User: A loop phenylalanine stands out at this site on the doublecortin domain of the Drosophila melanogaster serine/threonine-protein kinase CG17528. How does a 90-residue minibinder meet it?

Target: LRIKFYRNGDRFYPGITIPVSNERYRSFERLFEDLTRLLEENVKIPGAVRTIYNLCGKKITSLDELEDGQSYVCSCNNENFKKVEYN

Starting binder: SPREKIEEVKKLLDNKDYIPSEDEARAIYSILDEILKNSKEELSPEEIAKIYLYKADLLERYVPDEPIFKSQIEYLRKKAKKYYEKALNN

Folding the sequences together gives this model.
Amino acid sequence: LRIKFYRNGDRFYPGITIPVSNERYRSFERLFEDLTRLLEENVKIPGAVRTIYNLCGKKITSLDELEDGQSYVCSCNNENFKKVEYN
Amino acid sequence: SPREKIEEVKKLLDNKDYIPSEDEARAIYSILDEILKNSKEELSPEEIAKIYLYKADLLERYVPDEPIFKSQIEYLRKKAKKYYEKALNN
Repeated sequence: LRIKFYRNGDRFYPGITIPVSNERYRSFERLFEDLTRLLEENVKIPGAVRTIYNLCGKKITSLDELEDGQSYVCSCNNENFKKVEYN
Repeated sequence: SPREKIEEVKKLLDNKDYIPSEDEARAIYSILDEILKNSKEELSPEEIAKIYLYKADLLERYVPDEPIFKSQIEYLRKKAKKYYEKALNN
């Protein structure tokens, strides 16, 4: 799968596209660790990535829910989903 | 090449009256992010620092007074400072 991840509330950041598979990530928490590291390269985040939403604000709870070519939003700590125009 | 793209962005930003549209700002920002993603190993720390400075300048010109973007600009400038410090140590 090739998945794009945005930063919650940031309509300007173009996101990061990465390969995702069960072979690459043993668990959802391993994906969070990589997303934290990759996002910190380009955007300020208040803590580690802890939640992923689809663009409508529905929480994603497992790797199996991710769909190829789709975009998702990374949320840190206990922040609420912010619906903005993600590009 | 990545250095040619960096130079093109520099020429745009050297014009202090240049204010990009939202679409222009996103396009240039994406070019700079792509360089960091794909060509970072080819670049010196000074060149990487310039990319972060240009991203910050671009946001500062385009983005209104929203708190999230003000802190984002400060973060990018901090990243640039780190890379300039690496350039001085090497």

Advisor: All structures and binding effects here are computed, and none is measured. That residue, target Phe12, lies against binder Ala25, Arg26 and Tyr29 on helix 2, Leu59 and Tyr62 on helix 3, and Phe69 on helix 4. The same helices also meet a more polar stretch of the target, Glu40 to Lys44. Each candidate is compared with the parent, meaning the best design so far.

User: What does Y75W/L76M do on helix 4?

Advisor: It is predicted to improve binding, and becomes the parent. Binder Tyr75 hydrogen-bonds to the backbone of target Glu40 and rests against Val43 and Lys44. Tryptophan gives up that bond but spreads across Glu40, Asn42, Val43 and Lys44. Binder Met76, like the leucine, only grazes target Asn42. The broader ring may be responsible, though this pair cannot separate the substitutions.

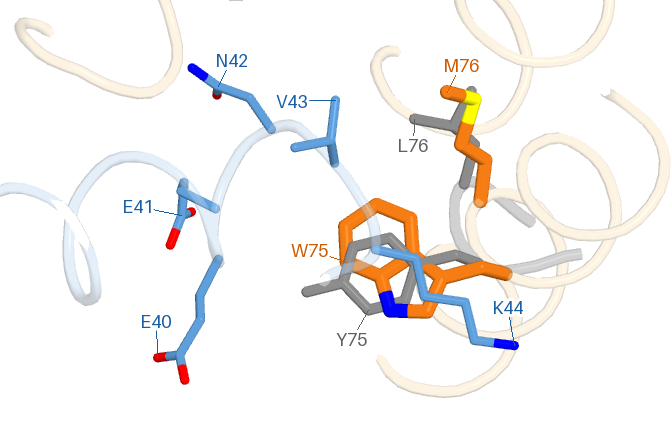
Y75W/L76M beside target Glu40 to Lys44, with old side chains gray, new ones orange and target residues blue. The close-ups each come from a single predicted structure, whose polar contacts are dashed; the text follows the consensus of the predictions, so the two can differ.

User: And K55R/S71G?

Advisor: This candidate ranks lower. On helix 3, binder Arg55 keeps the lysine's hydrogen bond to the backbone of target Asn42, while position 71 remains at the fringe of target Lys44. Binder Arg26 loses its bond to the target Phe12 backbone. Arginine may fit less well, or glycine may loosen helix 4.

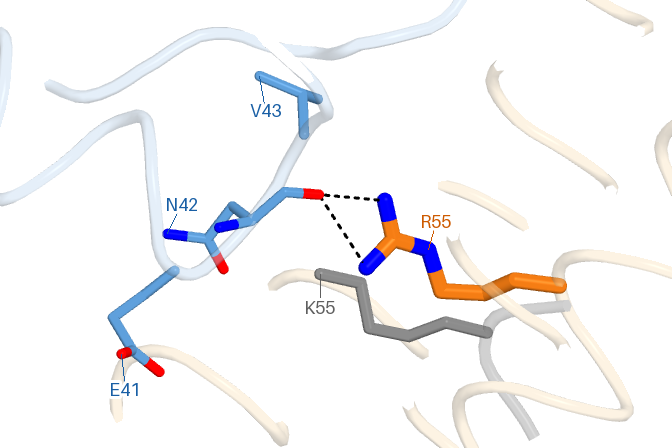
K55R with target Glu41, Asn42 and Val43.

User: How does L36N fare on helix 2?

Advisor: The predicted effect is negative. Binder Leu36 only brushes target Glu41 and Asn42, whereas asparagine hydrogen-bonds to Asn42 and the Glu41 backbone. The added bonds do not explain the result. Perhaps they fail to repay the cost of taking an amide out of water, or leucine supports the helix better.

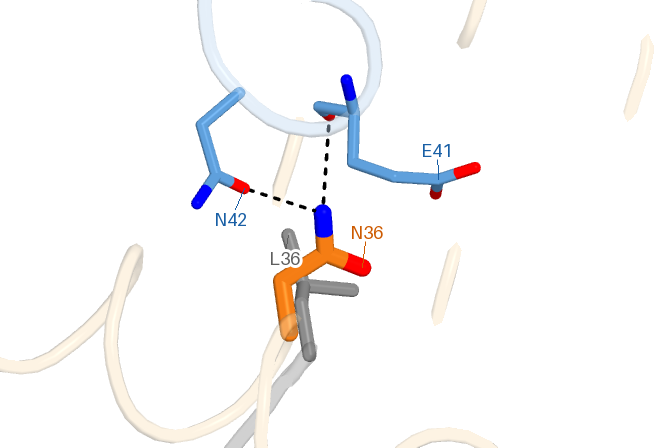
L36N with target Glu41 and Asn42.

User: What about E66D, in the loop before helix 4?

Advisor: The ranking is essentially unchanged, so the parent stays. Binder Glu66 forms a salt bridge with target Arg11, which the shorter aspartate hardly reaches. That bridge seems to contribute little.

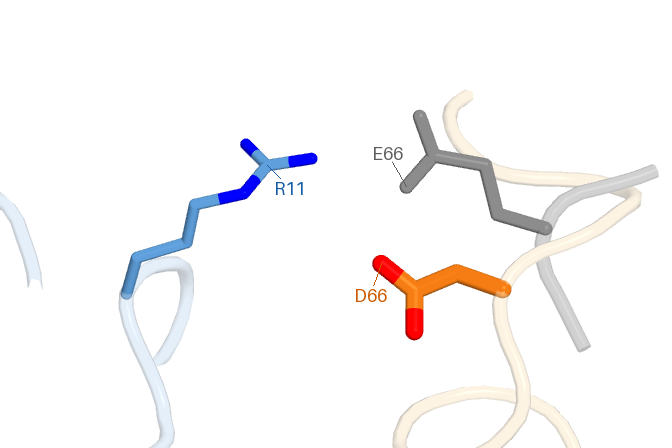
E66D with target Arg11.

User: What happens with Y52N on helix 3?

Advisor: It is computed to be unfavorable. Binder Tyr52 hydrogen-bonds to both the side chain and backbone of target Glu41, while asparagine makes no lasting contact with the target. Being polar is apparently insufficient without the reach.

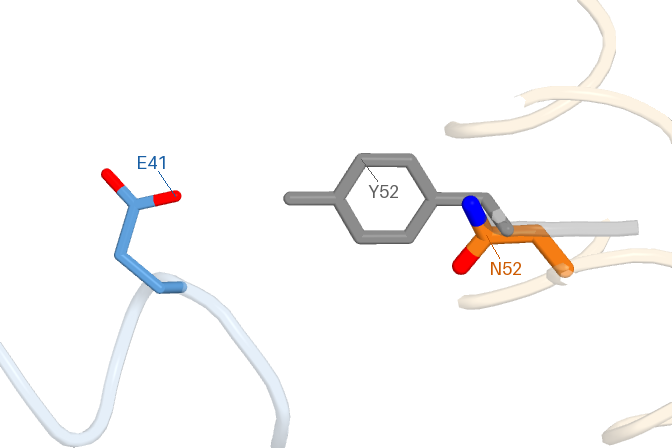
Y52N with target Glu41.

User: And D33E on helix 2?

Advisor: It is predicted to impair binding. Binder Asp33 sits against target Asn42. Glutamate keeps that contact and adds packing and a hydrogen bond with target Tyr13, so the contacts alone do not account for the drop. The longer acid may be awkward to accommodate here.

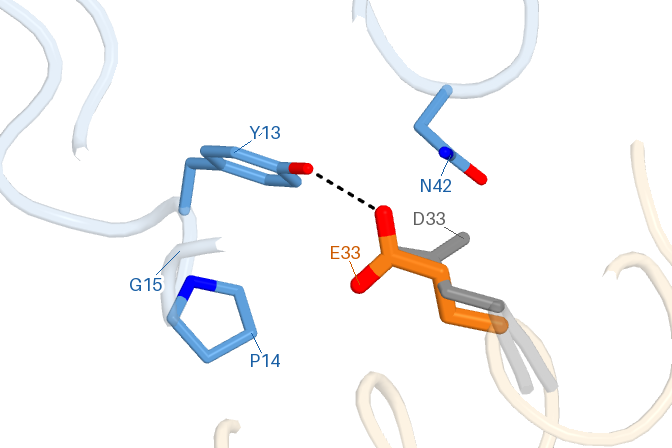
D33E with target Tyr13, Pro14, Gly15 and Asn42.

User: How does K37V/I68F compare?

Advisor: It ranks higher, and both substitutions carry forward. On helix 2, binder Lys37 skims target Ile16, Thr17 and Ile18, whereas valine settles against Ile16, a natural hydrophobic partner. On helix 4, binder Ile68 has no persistent contact, but phenylalanine lies against target Gly9 and Asp10. Binder Arg26 also trades its hydrogen bond to the target Phe12 backbone for bonds with Glu85 and Asn87. Either substitution could supply the gain.

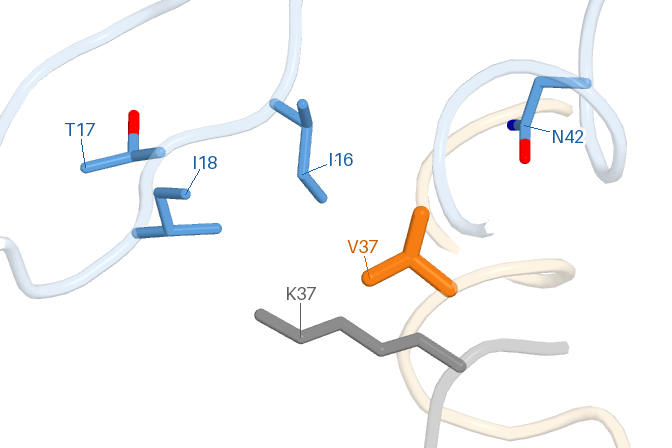
K37V with target Ile16, Thr17, Ile18 and Asn42.

User: What of V37K/W75Y, which restores two starting residues?

Advisor: The predicted effect is about neutral, and the parent keeps Val37 and Trp75. Lysine loosens the contact with target Ile16. Tyrosine covers less of the target than tryptophan but regains the hydrogen bond to the Glu40 backbone, and binder Lys79 gains one to the target Glu41 backbone. Gains and losses may offset each other.

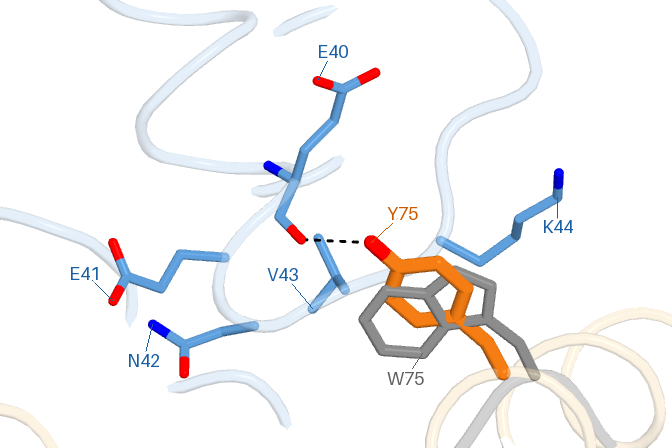
W75Y with target Glu40 to Lys44.

User: And D33T/F68S?

Advisor: The pair is computed to be unfavorable. In this parent, binder Asp33 touches target Tyr13 and Pro14 and hydrogen-bonds to Asn42, while threonine retains only packing against Asn42. Binder Ser68 loses the ring's contact with target Gly9 and Asp10. Both positions give something up, so neither can take the blame alone.

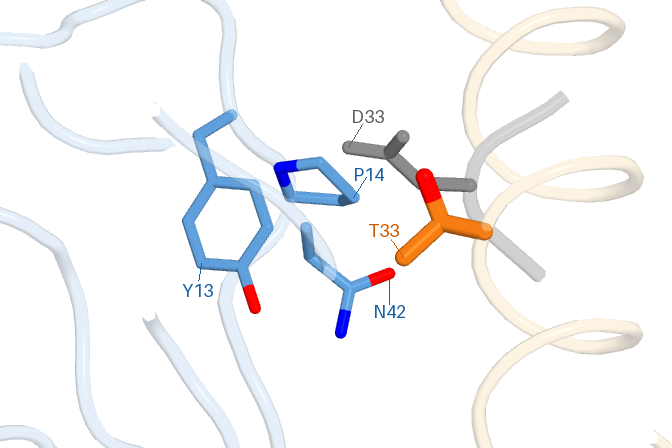
D33T with target Tyr13, Pro14 and Asn42.

User: What does R26S do on helix 2?

Advisor: It ranks far lower. Binder Arg26 lies along target Phe12, Glu85 and Asn87, bonding to the Glu85 backbone and, through its own backbone, to Asn87. Serine merely grazes target Pro14, and binder Ala25 and Tyr29 lose contact with Phe12 too. The long arginine probably holds this part of the helix against both target loops.

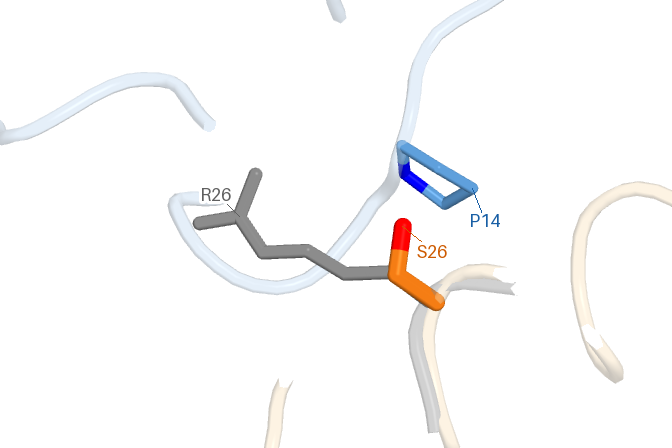
R26S with target Pro14, the old binder overlaid on the new pose.

User: What about D33S?

Advisor: The predicted effect is positive, making this the new parent. Binder Ser33 keeps the aspartate's hydrogen bonds to target Asn42 and its contact with Pro14, and binder Lys55 gains a bond to the Asn42 side chain. Taken with glutamate and, less cleanly, threonine, this suggests that a small, unbranched polar residue fits best. Shedding the charge may also help.

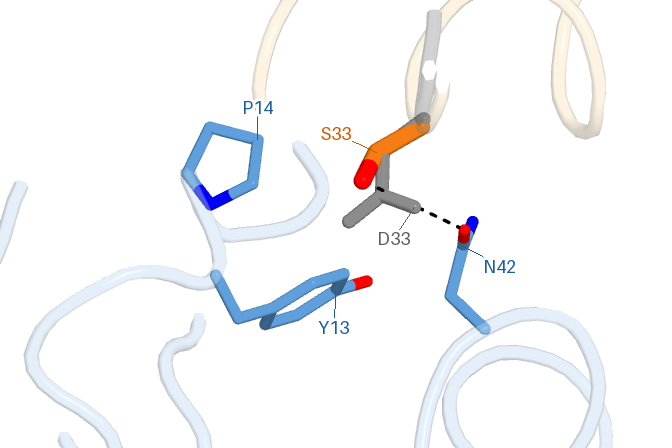
D33S with target Tyr13, Pro14 and Asn42.

User: How does R26D/K55Y fare?

Advisor: It is predicted to impair binding severely. Binder Asp26 loses the arginine's hydrogen bonds and makes only glancing contact with target Phe12, Pro14 and Asn87. Binder Tyr55 still bonds to the side chain of target Asn42, but no longer to its backbone. Given R26S, losing arginine could suffice, although tyrosine may add to the cost.

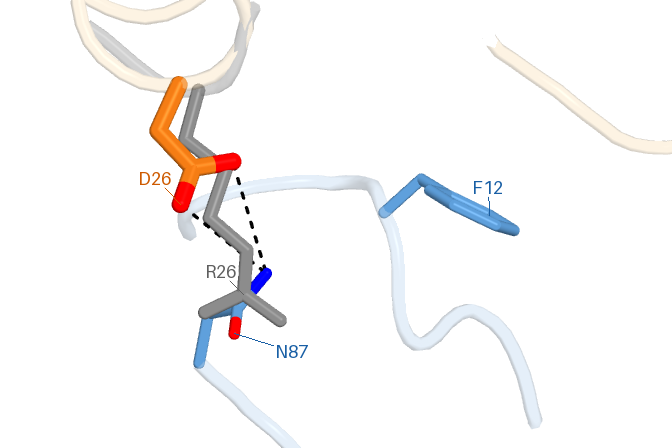
R26D with target Phe12 and Asn87, the old binder overlaid on the new pose.

User: And Y52R?

Advisor: This one ranks lower. Binder Arg52 preserves the tyrosine's bond to the backbone of target Glu41 and adds a salt bridge to its side chain, while binder Ser33 loses a bond to target Asn42. Since asparagine also falls short, the rigid ring may offer a fit that neither polarity nor complementary charge replaces.

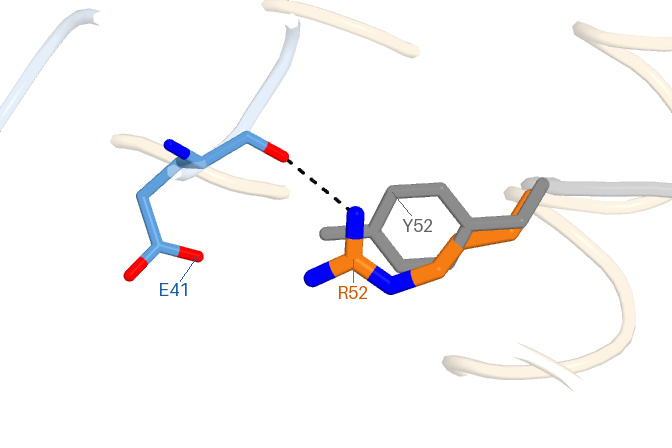
Y52R with target Glu41.

User: What happens with K40D/F69I?

Advisor: The predicted effect is strongly negative. On helix 2, binder Lys40 forms a salt bridge with target Glu41, and aspartate puts a like charge there instead. On helix 4, binder Phe69 covers target Asp10, Arg11 and Phe12, none of which isoleucine holds steadily. Repulsion and lost packing are both plausible causes, in unknown proportions.

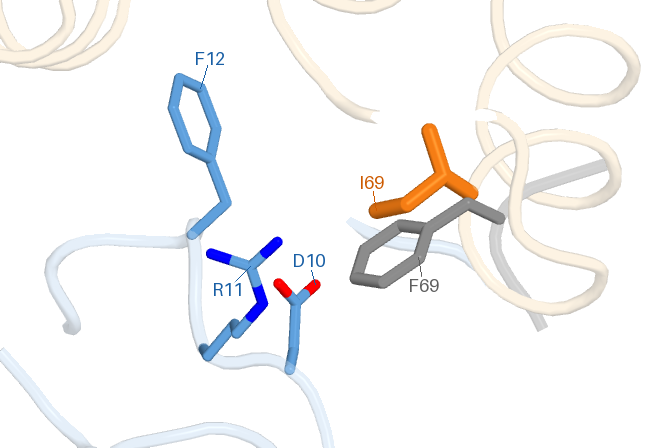
F69I with target Asp10, Arg11 and Phe12.

User: What does W75Y do by itself?

Advisor: It is computed to be unfavorable. Tyrosine bonds to the backbone of target Glu40 and keeps Val43 and Lys44, but lacks the tryptophan's contact with Asn42. Binder Ser71 also loses a bond to target Lys44. The larger ring seems preferable in this parent, though the neutral result for V37K/W75Y suggests that its advantage depends on the surrounding sequence.

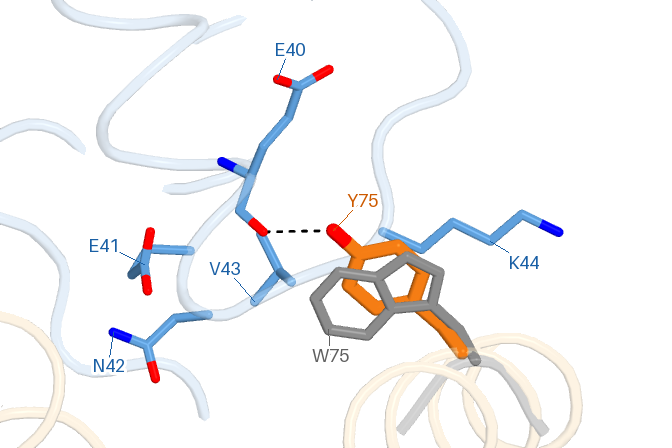
W75Y with target Glu40 to Lys44.

User: And K10R on helix 1?

Advisor: It ranks about level with the parent and is not kept. Neither lysine nor arginine at binder position 10 has a lasting target contact, and the charge is conserved, which probably explains the indifference.

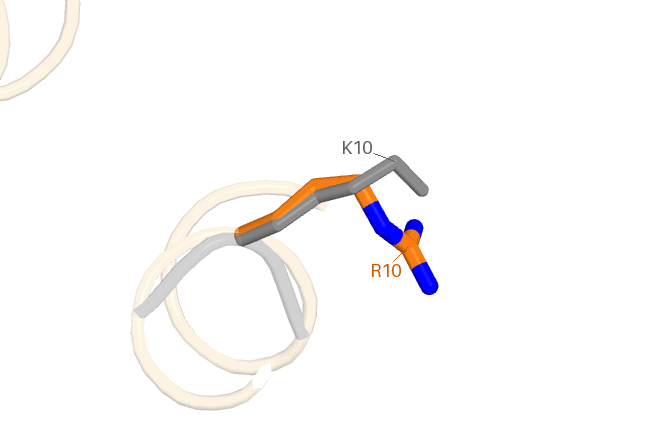
K10R, with no target residue near enough to draw.

User: How about Y62R on helix 3?

Advisor: It is computed to be favorable and joins the parent. Binder Arg62 rests against target Phe12, as the tyrosine does. Binder Glu22 now touches Phe12 as well, while binder Ser71 loses its bond to target Lys44. A positive charge beside an aromatic ring can provide a cation–pi attraction, though that is an inference here.

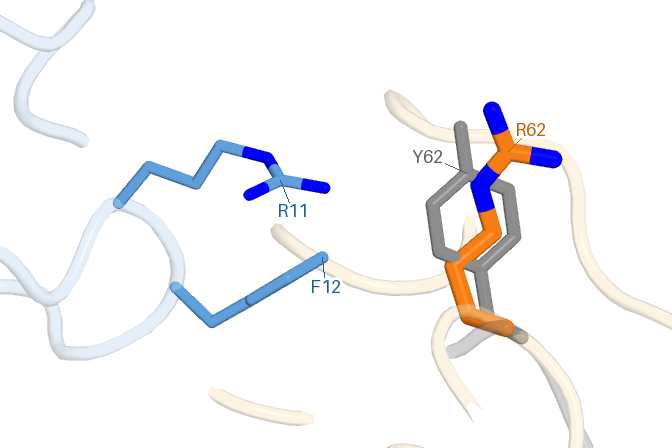
Y62R with target Arg11 and Phe12.

User: What does K55S do?

Advisor: It ranks much lower. Binder Lys55 hydrogen-bonds to the backbone and side chain of target Asn42, and serine holds neither. Farther away, binder Arg26 loses bonds to target Glu85 and Asn87, and binder Ser30 loses its bond to Asn87. The lysine's reach and compact amine may therefore help position the wider interface.

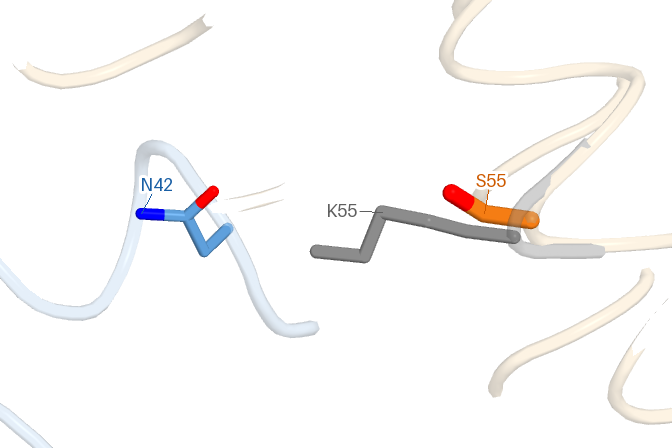
K55S with target Asn42.

User: And Y29F/A49V?

Advisor: The pair is predicted to impair binding greatly. On helix 2, binder Phe29 keeps the tyrosine's contacts with target Phe12 and Tyr13. On helix 3, position 49 has no stable target contact with either side chain. Binder Arg26 and Ser30 again lose bonds in the target's Glu85 to Asn87 segment, but the local contacts do not show why. The missing hydroxyl may matter, or branched valine may disturb the helical bundle.

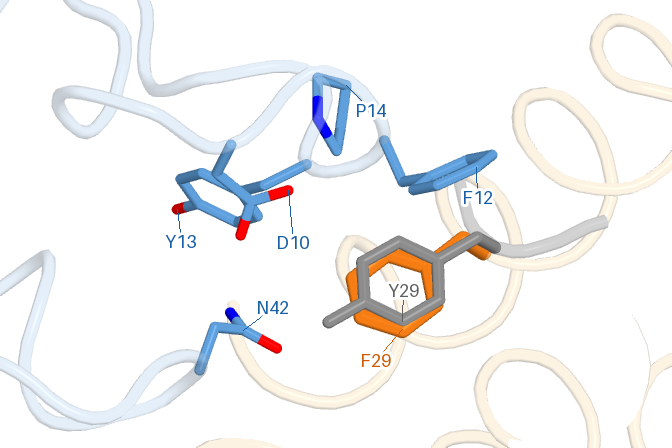
Y29F with target Asp10, Phe12, Tyr13, Pro14 and Asn42.

User: Which design ranks highest overall?

Advisor: The Y62R candidate, which carries D33S/K37V/Y62R/I68F/Y75W/L76M relative to the start. It ranks far higher than the starting binder, and its interface is predicted with confidence.

Its sequence is: SPREKIEEVKKLLDNKDYIPSEDEARAIYSILSEILVNSKEELSPEEIAKIYLYKADLLERRVPDEPFFKSQIEWMRKKAKKYYEKALNN

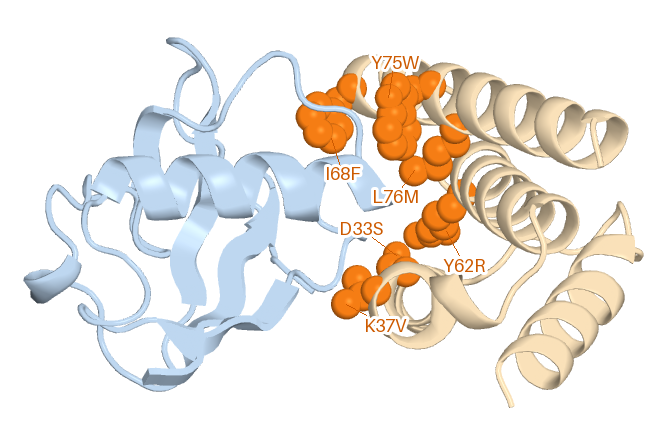
The whole final complex, with the target pale blue, the binder pale orange and side chains that differ from the start as orange spheres.

User: So what does this target want from a binder?

Advisor: The predictions favor surrounding target Phe12 with nonpolar surfaces and long arginines, from binder Ala25, Arg26, Tyr29, Leu59, Arg62 and Phe69. Arg26 appears especially important, since it also ties in target Glu85 to Asn87.

Around target Glu41 and Asn42, they favor polar groups at suitable distances: a small serine at binder position 33, tyrosine at 52 and lysine at 55. Leucine is preferred to asparagine at 36, and tryptophan at 75 offers broad cover of target Glu40 to Lys44. Binder Val37 against target Ile16, binder Phe68 against target Gly9 and Asp10, and binder Lys40 opposite target Glu41 have support only from paired substitutions, as does binder Phe69.

The predictions disfavor short side chains at binder positions 26, 52 and 55, glutamate at 33, and the pairs K40D/F69I and Y29F/A49V. They also caution against choosing a residue just for an extra hydrogen bond or salt bridge: L36N, D33E and Y52R all add polar contacts and still rank lower.